# Substitutions in a helical minibinder against Anaerovibrio Rrp5

The starting design was an 84-residue, three-helix minibinder, modelled against a sequence from the putative rRNA biogenesis protein Rrp5 of Anaerovibrio, possibly a single domain.

Target: MSIVRELKRCGEVLIALAEALSVPEVELRQEEKNKVSEEKQISMEEVRAVLAQKAASGLSDEVKALLDKHGAKKLSDINPENYNQLIKEAEGIGNAS

Starting binder: SVVEELRRLYERAIRMLSRAARRLIRAGNDVALDILADALEEAVRVHERLLREAPEEERDLRRLIIYIIESLKRIIEAIRRARS

Here is the predicted structure of the unmutated complex.
Amino acid sequence: MSIVRELKRCGEVLIALAEALSVPEVELRQEEKNKVSEEKQISMEEVRAVLAQKAASGLSDEVKALLDKHGAKKLSDINPENYNQLIKEAEGIGNAS
Amino acid sequence: SVVEELRRLYERAIRMLSRAARRLIRAGNDVALDILADALEEAVRVHERLLREAPEEERDLRRLIIYIIESLKRIIEAIRRARS
């Protein structure tokens, strides 16, 4: 049963990635009540979805600059302990005050 | 069945990923394509491990995993060809 559960999770991750890459400018939900696990480790998949959405929505130069700032060509080059800071920086892309 | 539910999930995922890749290739969005390709390469490695773990008797499940691996590789190849 664990293989089936893992396949389902992986399939859902792939759909979420495809959606992040395809989102029009309107599907930005501003509801944040579901982040009750602020002290938990951020997964690579969560960071990837934010970066993918920003890059696909016309902010690819900013996404590349952020990865370069962390000395990385790809997300897997970045130490998982830095994902919390990375996702916060990524979410800020396009939100200039 | 469970295998049929998984097949529907992955057929949808692969169709959506293929469409996204085509749009990004047409747009020349190299950064987004790199993110997509890296994610798909990682997914291939995960599914190759799952195939190794799957019992030999589960023929339908193993057949589905093989289909997933080959489909993801086709998308990766399309991205690499478009960028060369």
């Amino acid at each position: 049963m664990s293989i089936v559960r893992e396949l389902k999770r992986c399939g859902e991750v792939l759909i979420a990635l495809a959606e992040a890459l395809s989102v029009p400018e309107v599907e930005l939900r501003q509801e944040e009540k579901n982040k009750v696990s602020e002290e938990k480790q951020i997964s690579m998949e969560e960071v990837r979805a934010v970066l993918a959405q920003k890059a696909a929505s016309g902010l690819s130069d900013e996404v590349k600059a952020l990865l370069d700032k962390h000395g990385a060509k790809k997300l897997s080059d970045i130490n998982p302990e830095n994902y919390n800071q990375l996702i916060k920086e990524a979410e800020g892309i396009g939100n200039a005050s | 069945s469970v295998v049929e539910e998984l097949r529907r999930l992955y057929e949808r995922a692969i169709r959506m990923l293929s469409r996204a890749a085509r749009r990004l290739i047409r747009a020349g969005n190299d950064v987004a394509l790199d993110i997509l390709a890296d994610a798909l390469e990682e997914a291939v490695r995960v599914h190759e491990r799952l195939l190794r773990e799957a019992p030999e008797e589960e023929r339908d499940l193993r057949r589905l995993i093989i289909y997933i691996i080959e489909s993801l590789k086709r998308i990766i190849e399309a991205i690499r060809r478009a960028r060369s």

The binder's first helix lay along the target from V4 to L21, presenting mostly hydrophobic side chains. Its second helix reached from the target's E6 and C10 across to R48, A55 and K74, while its third touched target L7.

All structures and binding changes here were predicted by computer, and none was measured. Each trial started from the best design so far, the incumbent, and every substitution was in the binder.

## Trial 1: D38E

D38E was evaluated for its effect on binding, and the prediction was favorable. In helix 2, the aspartate had only rested against target K74. Glutamate kept that contact, formed a salt bridge with target R48, and hydrogen-bonded to the backbone of target L75 and S76 and to the S76 side chain. The charge was unchanged, so the extra methylene probably gave the carboxylate the reach it needed. E38 was carried forward.

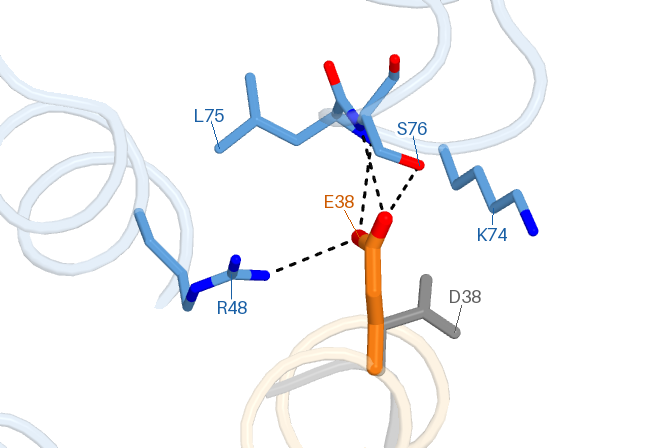
D38E beside target R48, K74, L75 and S76, with the old side chain gray, the new one orange and target residues blue. The close-ups each come from a single predicted structure, whose polar contacts are dashed; the text follows the consensus of the predictions, so the two can differ.

## Trial 2: N29Y

For the N29Y variant, expected binding was weaker than the incumbent's. The loop asparagine had hydrogen-bonded to the backbone of target A55, whereas tyrosine lay against target A56 and G58. Some nonpolar contacts appeared nearby, but binder E38 lost its bonds to target R48 and L75. The added packing apparently did not repay those polar losses, and N29 stayed.

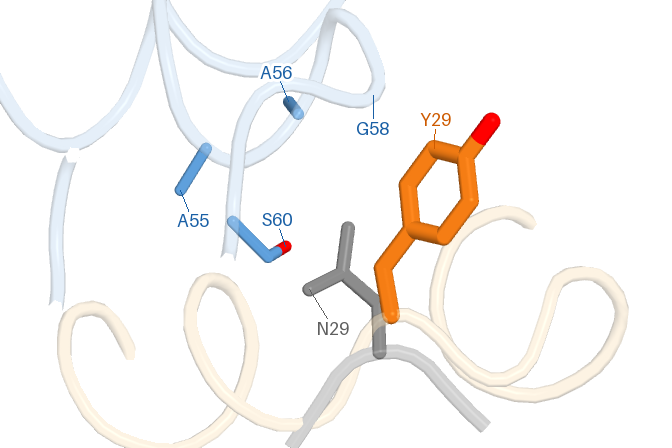
N29Y with target A55, A56, G58 and S60.

## Trial 3: E77S

Once E77S was made, the modelled interaction was essentially preserved. Neither side chain at this helix 3 position made lasting contact with the target, which fit the neutral result. The incumbent kept E77.

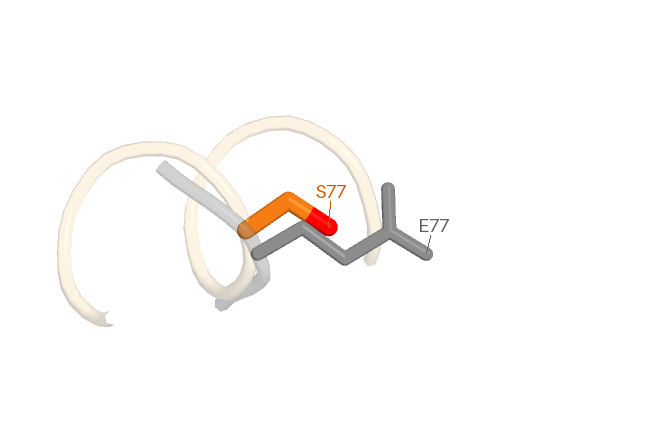
E77S, with no target residue near enough to draw.

## Trial 4: I35V

Bearing I35V, the binder was predicted to bind less strongly. The helix 2 isoleucine had nestled against target R48, L51 and A52, and valine reached only A52. Losing one carbon likely left this patch underfilled, despite new contacts from binder L17 and L36 to target L17. I35 was retained.

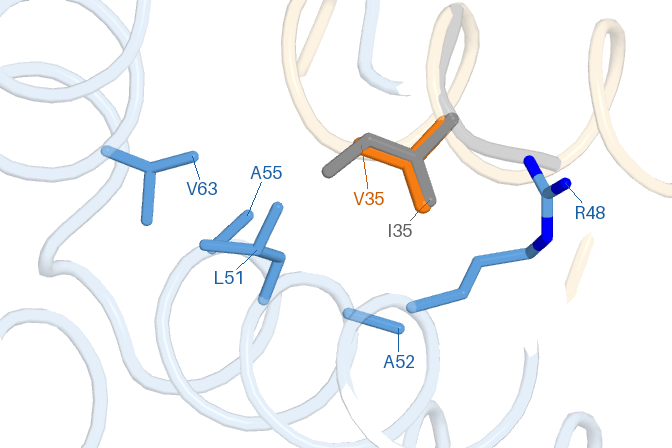
I35V among target R48, L51, A52, A55 and V63.

## Trial 5: A13F, H47F and L50Y

A13F, H47F and L50Y were evaluated together, and the computed verdict was strongly unfavorable. Binder A13 had touched target I15, H47 had met C10, and L50 had covered E6 and L7. The variant could not be placed reliably, so its contacts offered no explanation. Crowding by the larger rings was plausible, but no single substitution could be blamed. All were dropped.

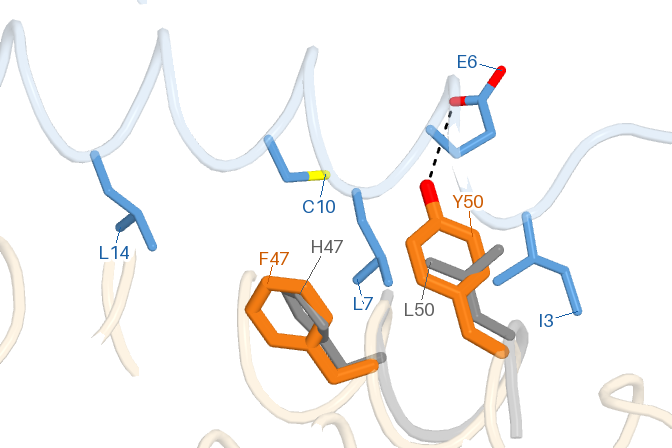
L50Y and H47F near target I3, E6, L7, C10 and L14.

## Trial 6: A39G

For A39G, expected binding was stronger than the incumbent's. Alanine had pressed against target R48, which glycine only grazed. Meanwhile binder E38 gained packing against R48, L36 reached target L17, and L72 reached target L14. Glycine usually costs helix stability, but removing the methyl group may have let helix 2 settle closer. G39 joined E38 in the incumbent.

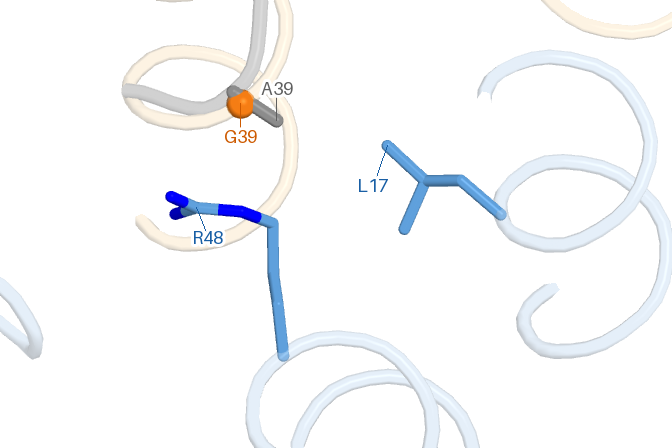
A39G with target L17 and R48.

## Trial 7: E38D, V46I and I65L

Once E38D, V46I and I65L were made, the predicted interaction was undermined. Aspartate still bridged to target R48 and touched K74, but lost the hydrogen bonds to L75 and S76. Binder I46 only brushed target E6 and C10, and L65 kept the contact with target L7, although binder L61 lost its own. Given trial 1, the shorter acid was the likeliest cause, though it was not isolated here. The incumbent stood.

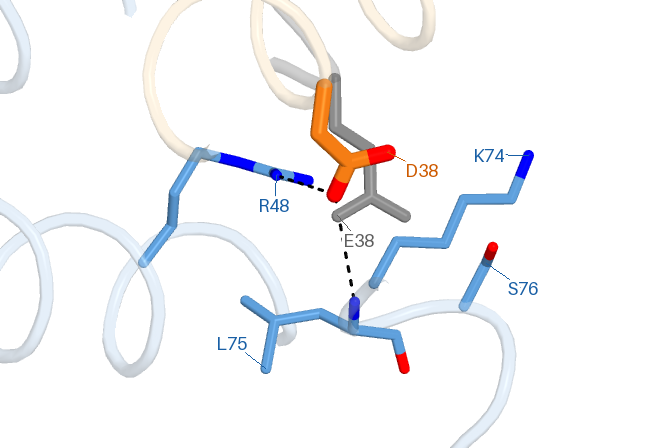
E38D beside target R48, K74, L75 and S76.

## Trial 8: E42L, L50M and I68Q

Bearing E42L, L50M and I68Q, the binder was predicted to bind more strongly. Binder E42 had no persistent contact by this stage, and leucine lightly touched target M44, E45 and R48. M50 covered target E6 and L7 as leucine had, while Q68 gave up a faint contact with L7.

Elsewhere, binder I35 gained a backbone hydrogen bond with target R48, and M16 met target E19. Removing an acid near target E45 may have helped, but the credit could not be divided. All three substitutions were carried forward.

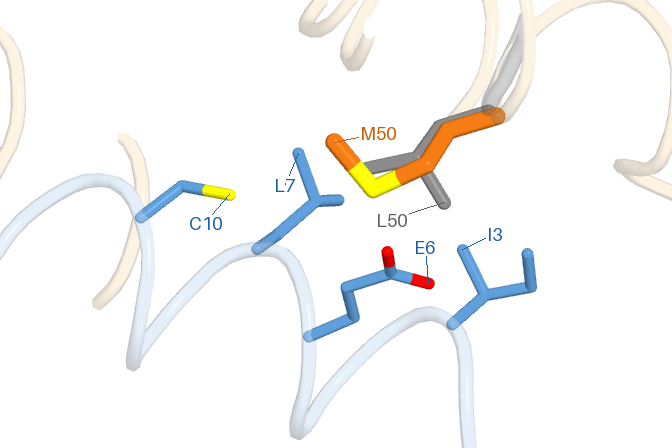
L50M with target I3, E6, L7 and C10.

## Trial 9: L6F, A13E and M50Y

L6F, A13E and M50Y were evaluated as a set, and the prediction was neutral. Binder F6 kept the contacts with target L7 and K8, E13 added G11 to I15, and Y50 added I3 to E6 and L7. Helix 2 gained further contacts, but binder Y10 lost its packing and hydrogen bond with target L7, and L9 left target G11. Gains and losses may have cancelled, and the set was not adopted.

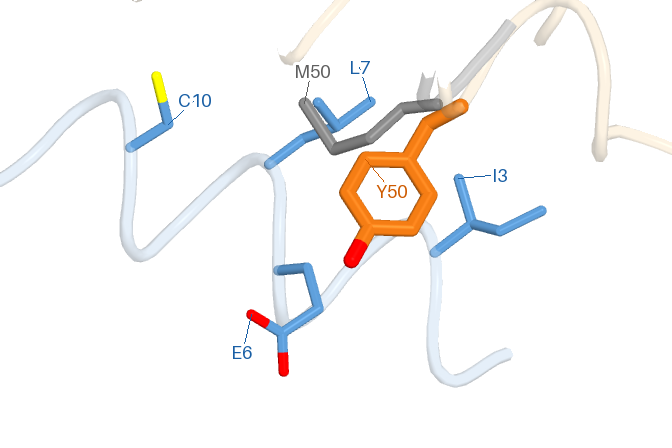
M50Y with target I3, E6, L7 and C10.

## Trial 10: V2L, G39Q and L40V

For V2L, G39Q and L40V, expected binding was far weaker than the incumbent's. Binder L2 still touched target V4, Q39 extended to target L17, and V40 lost a marginal contact with target L14. Binder Y10, A20 and N29 also lost contacts with target L14, L21 and A55, respectively. Glutamine may have wedged the surfaces apart, consistent with trial 6, but it was not tested alone. Nothing was kept.

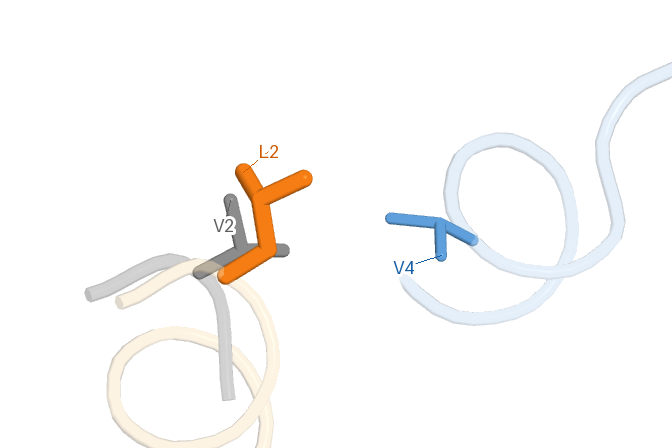
V2L next to target V4.

## Trial 11: V2I

Once V2I was made, the computed interaction stayed about the same. Isoleucine met target V4 just as valine had, suggesting that the start of helix 1 had little use for extra bulk. A new salt bridge from binder R12 to target E19 brought no clear benefit, and V2 remained.

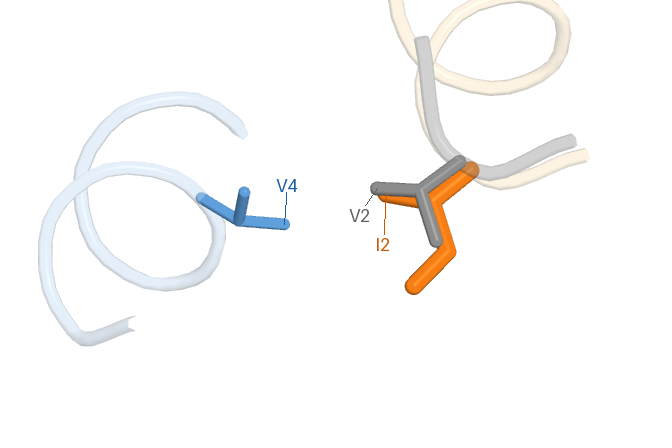
V2I next to target V4.

## Trial 12: L9G, N29Y and E38K

Bearing L9G, N29Y and E38K, the binder was predicted to bind far less strongly. No dependable arrangement emerged, so only the old contacts could be read. Glycine removed a side chain that had covered target K8, G11 and I15, and N29Y had already fared worse alone. Lysine put a positive charge where an acid had sat between target R48 and K74. Any of these could have contributed, and all were discarded.

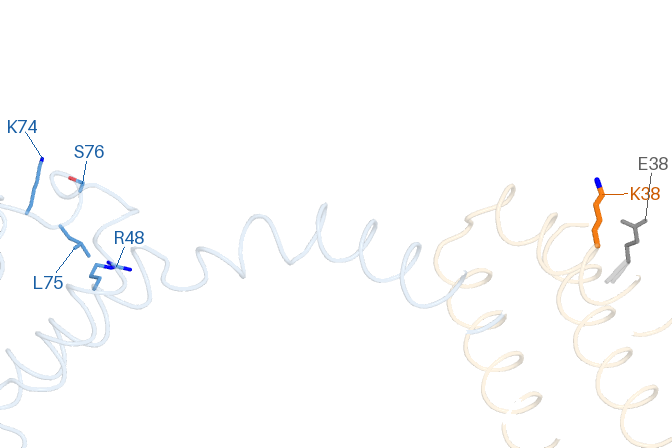
E38K near target R48, K74, L75 and S76.

## Trial 13: R23M, V31S and M50Y

R23M, V31S and M50Y were evaluated together, and the predicted effect was strongly unfavorable. Binder M23 lost the arginine's glancing contacts with target L21 and S22. S31 lost the valine's hold on target S60, V63 and K64, and nearby N29 lost its hydrogen bond to target A55. Y50 touched the same residues as in the neutral trial 9, which made the small, polar serine the stronger suspect, without proving it. The incumbent was unchanged.

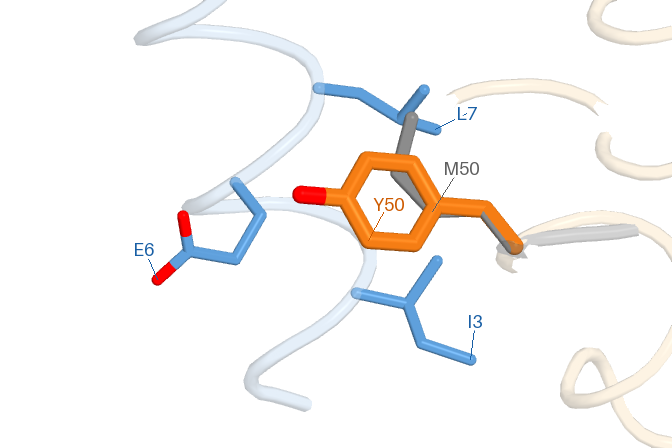
M50Y with target I3, E6 and L7, the old binder overlaid on the new pose.

## Trial 14: R63K

For R63K, expected binding was on par with the incumbent's. Both basic side chains on helix 3 stayed clear of the target. Binder A20 lost its contact with target L21 at no evident cost, and R63 was kept.

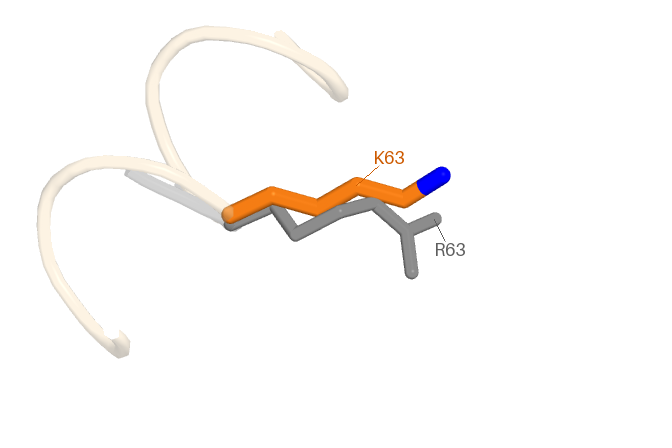
R63K, with no target residue within drawing range.

## Trial 15: E38D, G39A and M50L

Once E38D, G39A and M50L were made, the modelled interaction was severely undermined. All three restored starting residues. Binder D38 only skimmed target K74, with no salt bridge or hydrogen bonds, while A39 again pressed on target R48. L50 covered target I3, E6 and L7, but binder Y10, I35 and L36 each lost an interaction. The result agreed with trials 1 and 6, while leaving methionine's own value unsettled. The reversions were rejected.

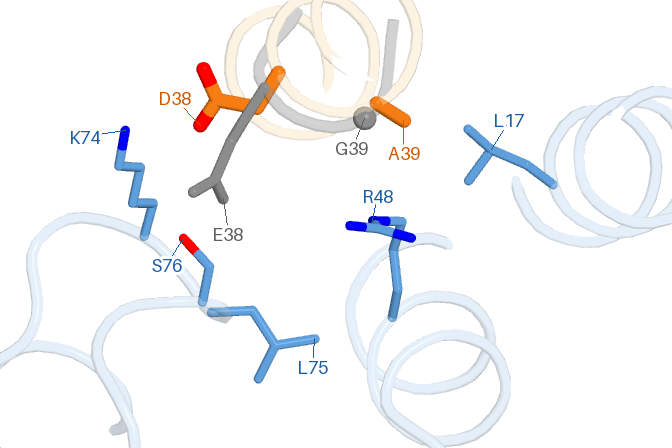
E38D and G39A with target L17, R48, K74, L75 and S76.

## Trial 16: M16F, E38V and L72P

Bearing M16F, E38V and L72P, the binder was predicted to bind much less strongly. Its pose shifted, and F16 touched only target I15, where methionine had also reached A18 and E19. V38 lost the glutamate's whole network, and P72 lost contact with target L14. Proline could also have distorted helix 3, so several causes were plausible. None of these substitutions was kept.

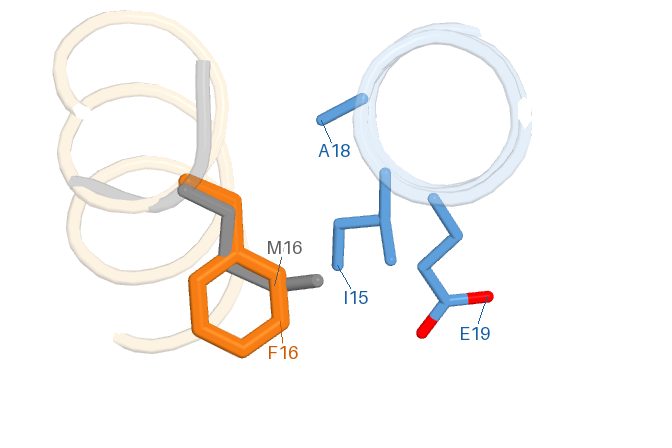
M16F with target I15, A18 and E19, the old binder overlaid on the new pose.

## The final design

The best design came from trial 8 and carried D38E, A39G, E42L, L50M and I68Q. Its predicted binding was far better than the starting design's, and its interface was modelled with confidence.

Final binder: SVVEELRRLYERAIRMLSRAARRLIRAGNDVALDILAEGLELAVRVHERMLREAPEEERDLRRLIIYQIESLKRIIEAIRRARS

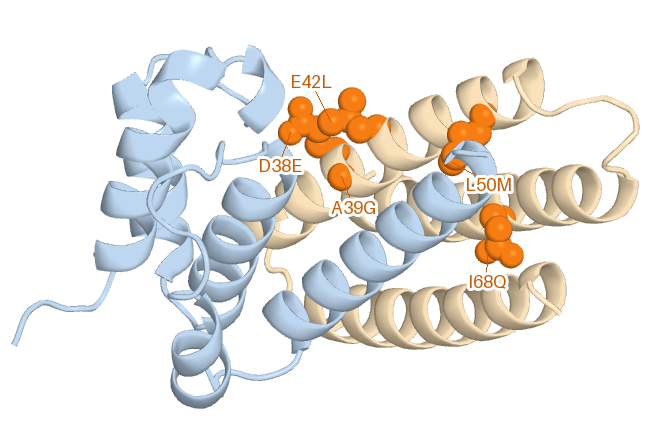
The final complex, with the target pale blue, the binder pale orange and the side chains that differ from the start as orange spheres.

## What this target wanted from a binder

The clearest preferences in the predictions, each tested alone, lay around target R48. They favored glutamate at binder position 38, long enough to reach both R48 and the L75–S76 backbone, and glycine at 39. Isoleucine at 35 filled the patch at target R48, L51 and A52 better than valine, and asparagine at 29, bonding to target A55, outperformed tyrosine.

The rest of the modelled interface was largely hydrophobic. Binder L6, L9, Y10, M16 and L17 lined the target's first helix, with Y10 also bonding to its backbone. Binder V31 sat against target V63, and M50 against L7. These assignments rested on contacts and combined substitutions, as did the value of L42 and Q68. Single changes at binder positions 2, 63 and 77 made little difference.

The predictions argued against shortening the acid at 38 or shrinking I35. Less certainly, they disfavored a basic or nonpolar residue at 38, bulk at 39, stripping the hydrophobic side chains at 9 or 31, proline within helix 3, and introducing large rings at 13, 47 and 50 together.